# A minibinder against an HTH cro/C1-type domain-containing protein

A phenylalanine on one of the target's strands, with a methionine and leucines nearby, marks the site where this minibinder sits. The target is an HTH cro/C1-type domain-containing protein from Bacillales, and the binder has 93 residues. Every structure and binding outcome here is predicted, not measured.

Target sequence: MEKKMKIFKKEERDEVVLPLITNYLNQFEEGTGSFNYDEKKQTITMSGKQNGYFITLTAEKGIGETTTQTKYPIFSRKSDYKDEVLRLYNELNLTQREIAARLNISQSLVSKLIREV

Starting binder: DEVELTLKELKRLKEFLKNGNFNGKEEFEKYGLSDPEDIVEAIKALSKIIKALEKDEDPEKAIPKEVLEKLNDLVSKLSKFFNDKFEEVKKNQ

Predicted complex (target, then binder):
């Protein structure tokens, strides 16, 4: 029933491959798993959709080390994102691109929501 | 000792590589992940493996052995990169 492929093993691969897939990739809806590495900011983000939420997992390495998980409901109405967009922009000083990535919406929508009166 | 990946896992890995942003040469180079052509080749190999499995065909016959070995090596390096980034931070908490 379940179709499988054997991969050629190095000893190290057994320790690493299954946790990546089991702990991260299999938890997301098919086709939604992604990552972004920003060398300038020394951040790595894994993201995907799960149970009606958009989830990000970010590890940042600087003077210290942090891991942040965000979990946002996926809204059907674009205007429902406005309050959080404004909070992230004005209170947390995130760039519009960072906001768009965290909420999984377009940067143009972020810009529009910030400029609305 | 062989590791098996299911069709579901292979599909998710392919989508992960397709959707991923590999803009970080220096850090990826430490893990041997600096060549974007290797990512493209891995995606193509995964596509052939997935199609073979969906047709109940032998996926190891769908690609050359050397291509399969490169795919396995890339997956191992990528897995180590992500696990190191997330597991190391968790251990420091």
């Amino acid at each position: 029933m379940e179709k499988k492929m054997k991969i050629f093993k190095k000893e190290e691969r057994d320790e690493v491959v299954l946790p990546l897939i089991t702990n991260y990739l299999n938890q997301f809806e098919e086709g939604t798993g992604s990552f972004n590495y920003d060398e300038k900011k020394q951040t790595i983000t894994m993201s995907g959709k799960q149970n009606g939420y958009f989830i990000t997992l970010t590890a940042e390495k600087g003077i210290g080390e942090t891991t942040t998980q965000t979990k946002y409901p996926i809204f059907s109405r674009k205007s429902d994102y406005k309050d959080e967009v404004l909070r992230l922009y004005n209170e947390l000083n995130l760039t519009q691109r960072e906001i768009a990535a965290r909420l999984n919406i377009s940067q143009s929508l972020v810009s529009k929501l910030i400029r609305e009166v | 000792d062989e590791v098996e990946l299911t069709l579901k896992e292979l599909k998710r890995l392919k989508e992960f590589l397709k959707n991923g942003n590999f803009n970080g040469k220096e850090e990826f180079e430490k893990y041997g992940l600096s060549d974007p052509e290797d990512i493209v080749e891995a995606i193509k190999a995964l596509s052939k493996i997935i199609k073979a499995l969906e047709k109940d065909e032998d996926p190891e016959k769908a690609i050359p052995k050397e291509v399969l070995e490169k795919l396995n090596d890339l997956v191992s390096k990528l897995s180590k990169f992500f696990n190191d980034k997330f597991e190391e931070v968790k251990k420091n908490q």

The binder's short N-terminal strand pairs with the target's, while its first and fourth helices lie against the target's helical and strand residues. Each mutant is made from the running best and compared with it. Mutations are always in the binder.

## The helices facing the site

When you put Leu13→Ser/Phe81→Tyr into the starting binder, predicted affinity falls sharply. Leu13 only grazes the target's Leu25, while Phe81 packs against target Tyr37 and Ile44. The mutant has no reliable pose, so its contacts cannot be read. Both mutations add a hydroxyl to a nonpolar position, and either could be responsible.

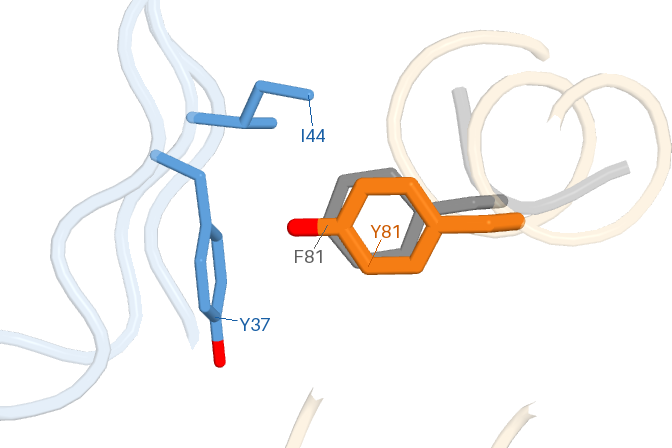
Phe81→Tyr near target Tyr37 and Ile44, with the old side chain gray, the new one orange and target residues blue. Here and below, any dashes link polar atoms that lie close in one sampled model; some don't hold up in repeat predictions, and the text doesn't count them.

For Glu15→Asp, the predicted outcome is a large gain of affinity. Glu15 merely rests against the target's Gly31, whereas Asp15 keeps that contact and adds a hydrogen bond to the glycine's backbone. The shorter side chain probably holds its carboxylate at a better distance from this loop. Binder Phe28 also gains packing against target Phe35. This mutant becomes the running best.

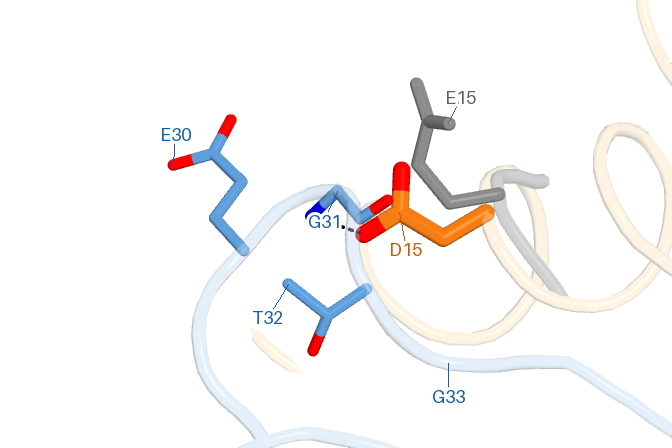
Glu15→Asp beside the target loop from Glu30 to Gly33.

Lys80→Arg/Phe81→Ala is expected to make the binder far less potent than the running best. Lys80 has no lasting contact in that design, and Arg80 gains a salt bridge to target Glu12 and packing on target Val16. Ala81, however, loses the phenylalanine's contacts with target Tyr37 and Ile44. The missing ring plausibly costs more than the salt bridge supplies, though the mutations are not separated.

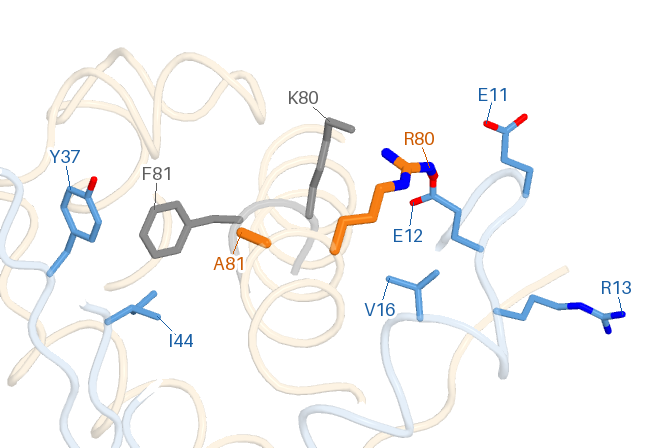
Lys80→Arg/Phe81→Ala with target Glu12, Val16, Tyr37 and Ile44.

## The target's N-terminal strand and the Tyr37 edge

With Asp1→Asn/Val40→Lys/Glu60→Tyr in the binder, predicted affinity rises. Asp1 hardly reaches target Lys9, but Asn1 makes a backbone hydrogen bond with target Lys10 and packs on target Glu11. Tyr60 turns a glancing contact with target Met5 into packing and hydrogen-bonds to the backbone of target Lys6. Position 40 has no steady contact either way. A better grip on the target's N-terminal segment is a reasonable explanation, but no single mutation can take the credit. All three pass into the running best.

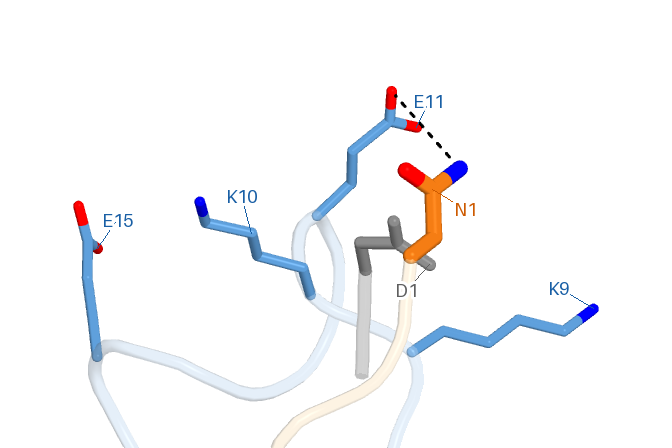
Asp1→Asn near target Lys9, Lys10 and Glu11.

The prediction for Glu27→Asp is a loss of affinity. Asp27 keeps the glutamate's packing on target Tyr37 and adds hydrogen bonds to target Tyr37, Gln42 and Glu39, but its negative charge sits close to that of Glu39. Meanwhile, binder Asn21 loses its bonds to target Phe35 and Asn36. Repulsion and the disturbed strand contacts may outweigh the new bonds.

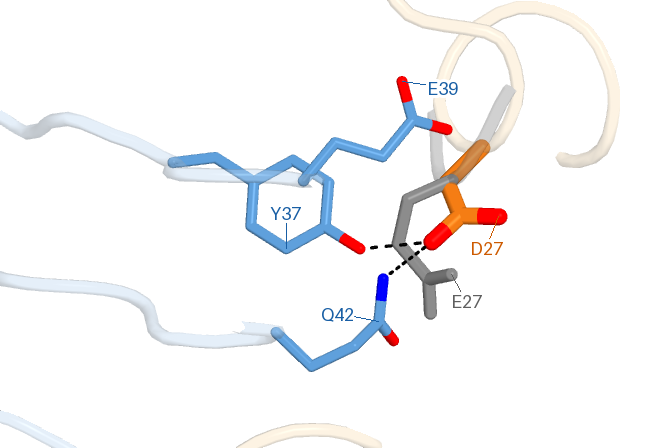
Glu27→Asp with target Tyr37, Glu39 and Gln42.

Glu9→Leu/Ile49→Leu is predicted to leave the binder much less potent. Position 9 moves from target Ile21 to Phe8, and Leu49 gives up packing on target Met5 for a faint contact with Ile7. Binder Val3 also loses its backbone hydrogen bonds with target Ile7 and Phe8, which suggests that the paired strands are coming apart.

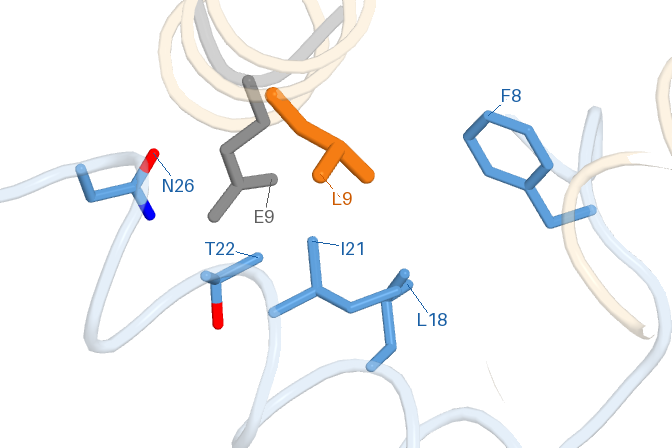
Glu9→Leu among target Phe8, Leu18, Ile21 and Thr22.

When you introduce Leu53→Pro/Asn72→Val, computed affinity drops steeply. Leu53 packs on target Lys3 and Lys4 and makes a backbone hydrogen bond to Lys3, while Pro53 only brushes Lys3. Val72 still packs on target Ile7 and Phe8 but lacks the asparagine's hydrogen bond to the Ile7 backbone. Proline can distort a helix and valine has no polar side-chain group, so both are plausible causes.

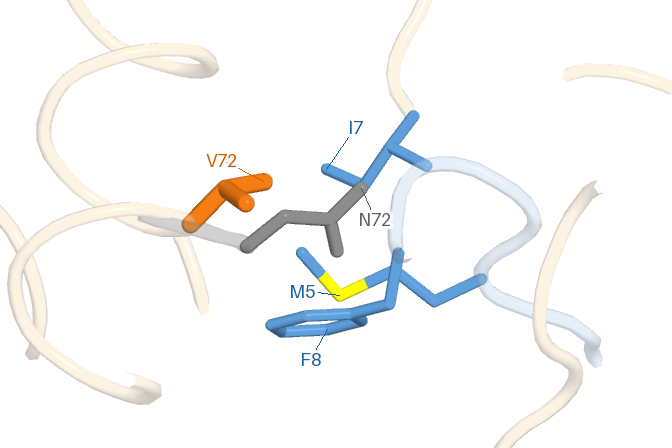
Asn72→Val beside target Met5, Ile7 and Phe8.

## The Phe35 patch and the adjoining target helix

For Phe16→Gln/Asp73→Gln/Lys90→Phe, the predicted outcome is a large loss of affinity. Phe16 packs against target Leu25, Ser34, Phe35 and Met46, whereas Asp73 and Lys90 make no steady contact. The mutant cannot be placed with confidence. A polar amide in this largely hydrophobic patch is the leading suspect, although the other mutations may contribute.

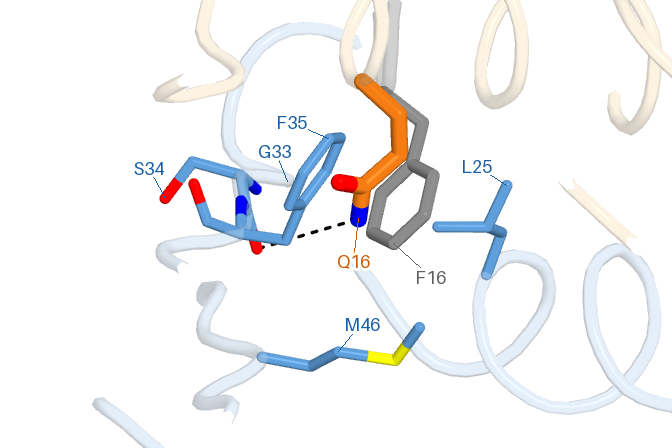
Phe16→Gln with target Leu25, Ser34, Phe35 and Met46.

Leu78→Ile is expected to make the binder less potent. Leucine just grazes target Leu20 and isoleucine just grazes target Ile21, so the local contacts explain little. Farther away, binder Val3 and Leu5 lose their hold on target Phe8. Branching nearer the backbone may alter how the fourth helix supports the binder's strand.

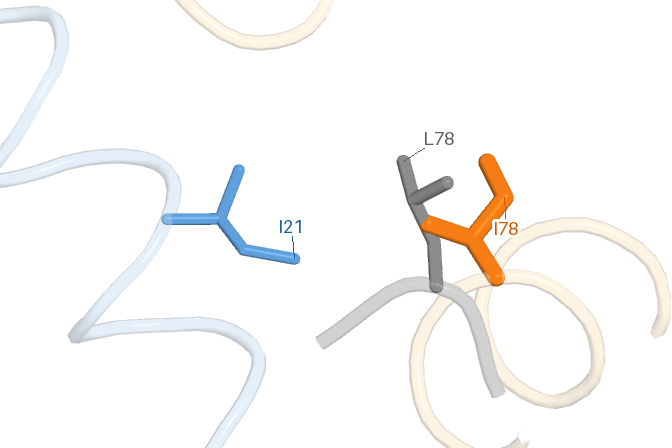
Leu78→Ile near target Ile21.

With Val3→Phe/Glu9→Arg/Pro59→Thr, predicted affinity falls. The binder shifts on the target, and Phe3 packs on target Lys3 and Met5 in place of valine's backbone pairing with Ile7 and Phe8. Arg9 leaves target Ile21 and scarcely reaches Asn26, while Thr59 loses proline's contact with target Met5. Binder Glu4 also loses its salt bridge to target Lys4. The strand seems to have slipped out of register, though which mutation moves it is unclear.

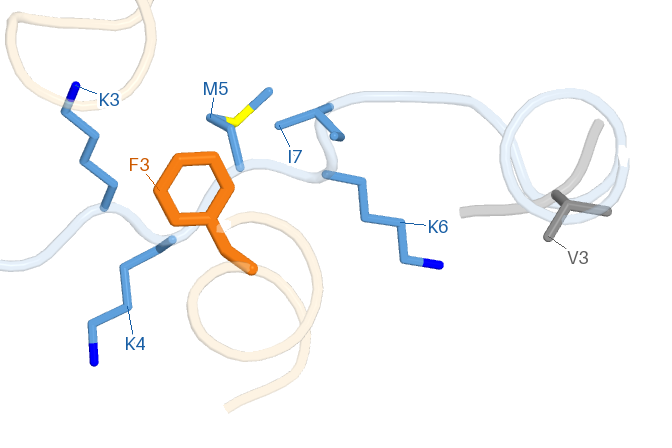
Val3→Phe along target Lys3 to Ile7, with the old binder laid onto the new pose.

The modelled outcome of Arg12→Tyr/Ile49→Lys is a loss of affinity. Arg12 packs on target Leu25 and Glu30 and hydrogen-bonds to the backbone of target Phe28. Tyr12 keeps Leu25 but bonds to the backbone of target Asn26 instead. Lys49 loses the packing on target Met5, and binder Leu5 loses its backbone bond to that methionine. Both replacements of Ile49 lose Met5, hinting that isoleucine fits here, but neither is tested alone.

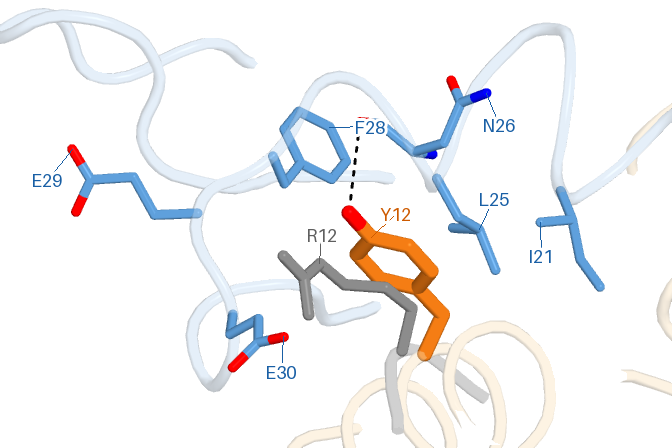
Arg12→Tyr with target Leu25, Asn26, Phe28 and Glu30.

Leu10→Arg/Phe16→Ile/Asn72→Ser is predicted to render the binder far less potent. Leu10 and Asn72 both contact target Ile7 in the running best, and Phe16 sits against the target's Phe35 patch. No dependable pose emerges for the mutant. Isoleucine is hydrophobic but may be too small to replace the ring, and the other mutations could disturb the contacts with Ile7.

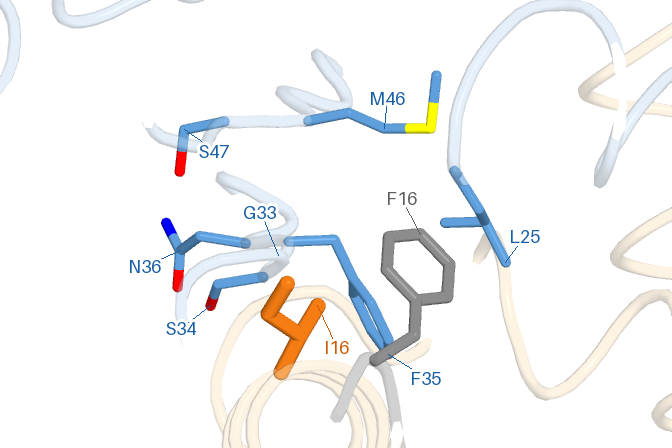
Phe16→Ile near target Leu25, Phe35 and Met46, with the mutant laid onto the earlier design's pose.

When you put Glu9→Leu in alone, predicted affinity falls sharply. Glu9 packs on target Ile21, while Leu9 packs on target Leu18, and binder Val3 again loses its backbone pairing with target Ile7 and Phe8. This mutation is therefore enough for a large predicted loss without Ile49→Leu. Every replacement of Glu9 leaves Ile21 and coincides with disrupted pairing, so the glutamate probably helps set the strand's position.

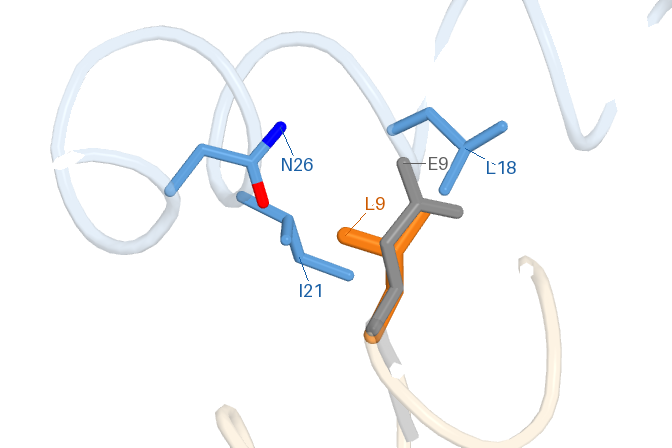
Glu9→Leu with target Leu18, Ile21 and Asn26.

For Lys8→Glu, the prediction is a large loss of affinity. Lys8 makes only light contact with target Asn26, and Glu8 makes no steady contact, too small a difference to explain the result. Elsewhere, binder Asn72 and Ser76 lose hydrogen bonds to target Ile7 and Arg13. The charge reversal may act indirectly, perhaps by crowding negative charge next to binder Glu9.

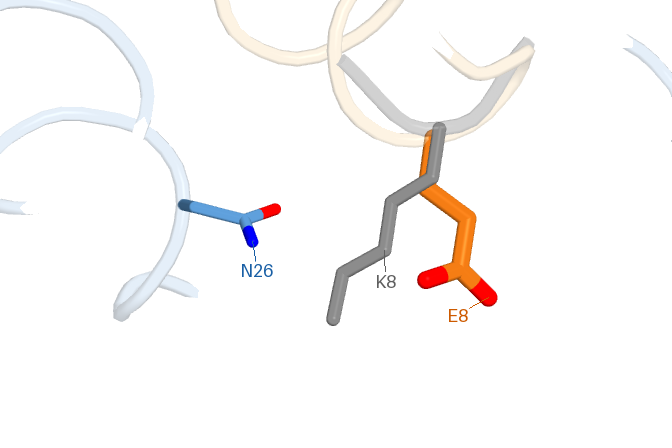
Lys8→Glu near target Asn26.

## The fourth and fifth helices and the hydrophobic patch

Asn83→Glu is expected to leave the binder about as potent as the running best. Asparagine hydrogen-bonds to the backbone of target Val16, whereas glutamate packs against that residue. Binder Val89 loses contact with target Thr66 and Thr67, and binder Val3 gains target Leu18. These exchanges appear to balance, and the running best keeps Asn83.

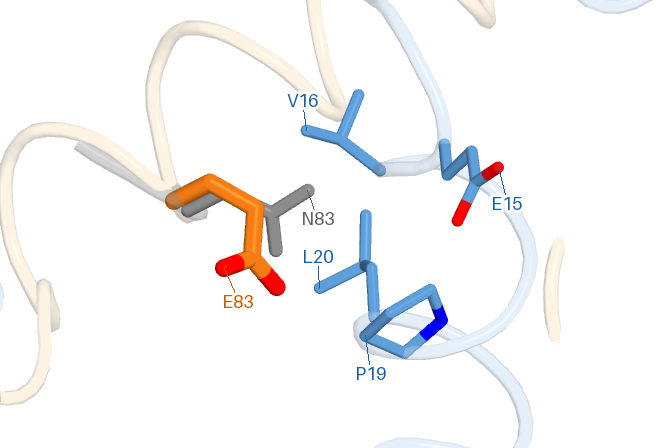
Asn83→Glu beside target Glu15, Val16, Pro19 and Leu20.

With Phe16→Thr alone, computed affinity drops steeply. Threonine still touches target Phe35 but loses Leu25, Ser34 and Met46, and binder Phe28 loses target Phe35 as well. This mutant isolates position 16. Together with the glutamine and isoleucine mutants, it suggests that the patch needs the breadth of an aromatic ring.

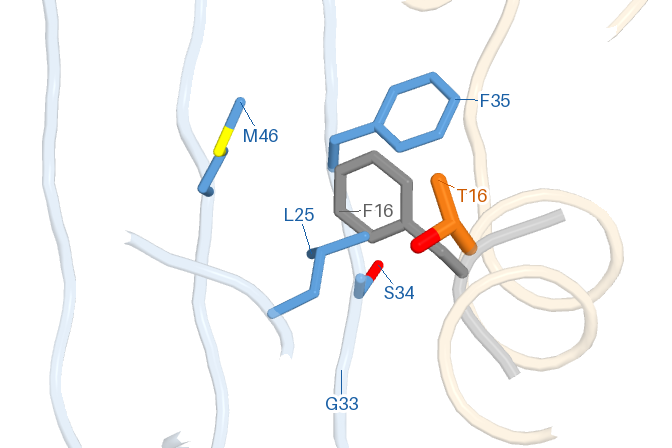
Phe16→Thr with target Leu25, Ser34, Phe35 and Met46.

For Lys85→Gln/Lys90→Leu, the predicted outcome is a gain of affinity. Gln85 packs on target Ile44 just as lysine does. Leu90 replaces a residue with no steady contact, packing on target Pro19 and Tyr24 and making a backbone hydrogen bond to target Asn23. Covering those nonpolar rings is a likely benefit, though the pair is not separated, and the earlier Phe90 mutant is uninformative because it also lacks Phe16. Both mutations enter the running best.

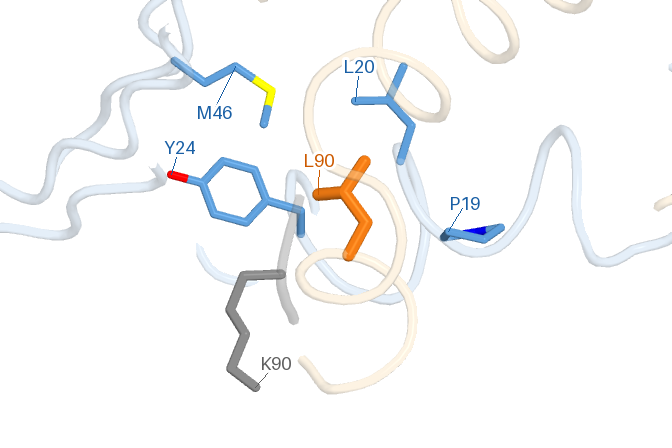
Lys90→Leu against target Pro19, Leu20, Tyr24 and Met46, with the old binder laid onto the new pose.

## What the target wants

The overall best design carries Asp1→Asn/Glu15→Asp/Val40→Lys/Glu60→Tyr/Lys85→Gln/Lys90→Leu. It is predicted to bind far better than the starting binder, with a confidently modelled interface.

Final binder: NEVELTLKELKRLKDFLKNGNFNGKEEFEKYGLSDPEDIKEAIKALSKIIKALEKDEDPYKAIPKEVLEKLNDLVSKLSKFFNDQFEEVLKNQ

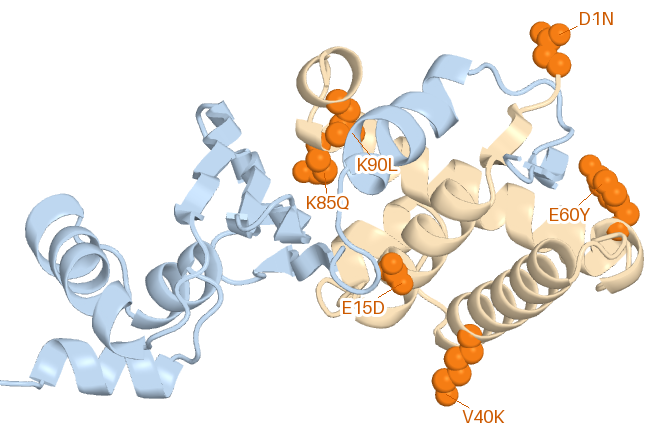
The final complex, with the target pale blue, the binder pale orange and side chains that differ from the start shown as orange spheres.

The predictions favor a large aromatic side chain at binder position 16, set against target Leu25, Phe35 and Met46. Binder Phe81, Phe82 and Phe86 extend that hydrophobic cover over target Ile44 and its neighbors. They also favor intact backbone pairing from binder Val3, Leu5 and Leu7 to the target's N-terminal strand, with Ile49, Pro59 and Tyr60 around target Met5.

At the edges, the predictions prefer a short carboxylate at binder position 15 for the target's Gly31 backbone, and retention of binder Lys8, Glu9 and Leu78. Leucine at position 90, against target Pro19 and Tyr24, looks useful, although it is tested only with Gln85. Position 83 tolerates either asparagine or glutamate.

The predictions argue against shrinking Phe16, bringing a negative charge close to target Glu39, and any mutation that pulls the paired strands apart, even one that offers a new contact of its own.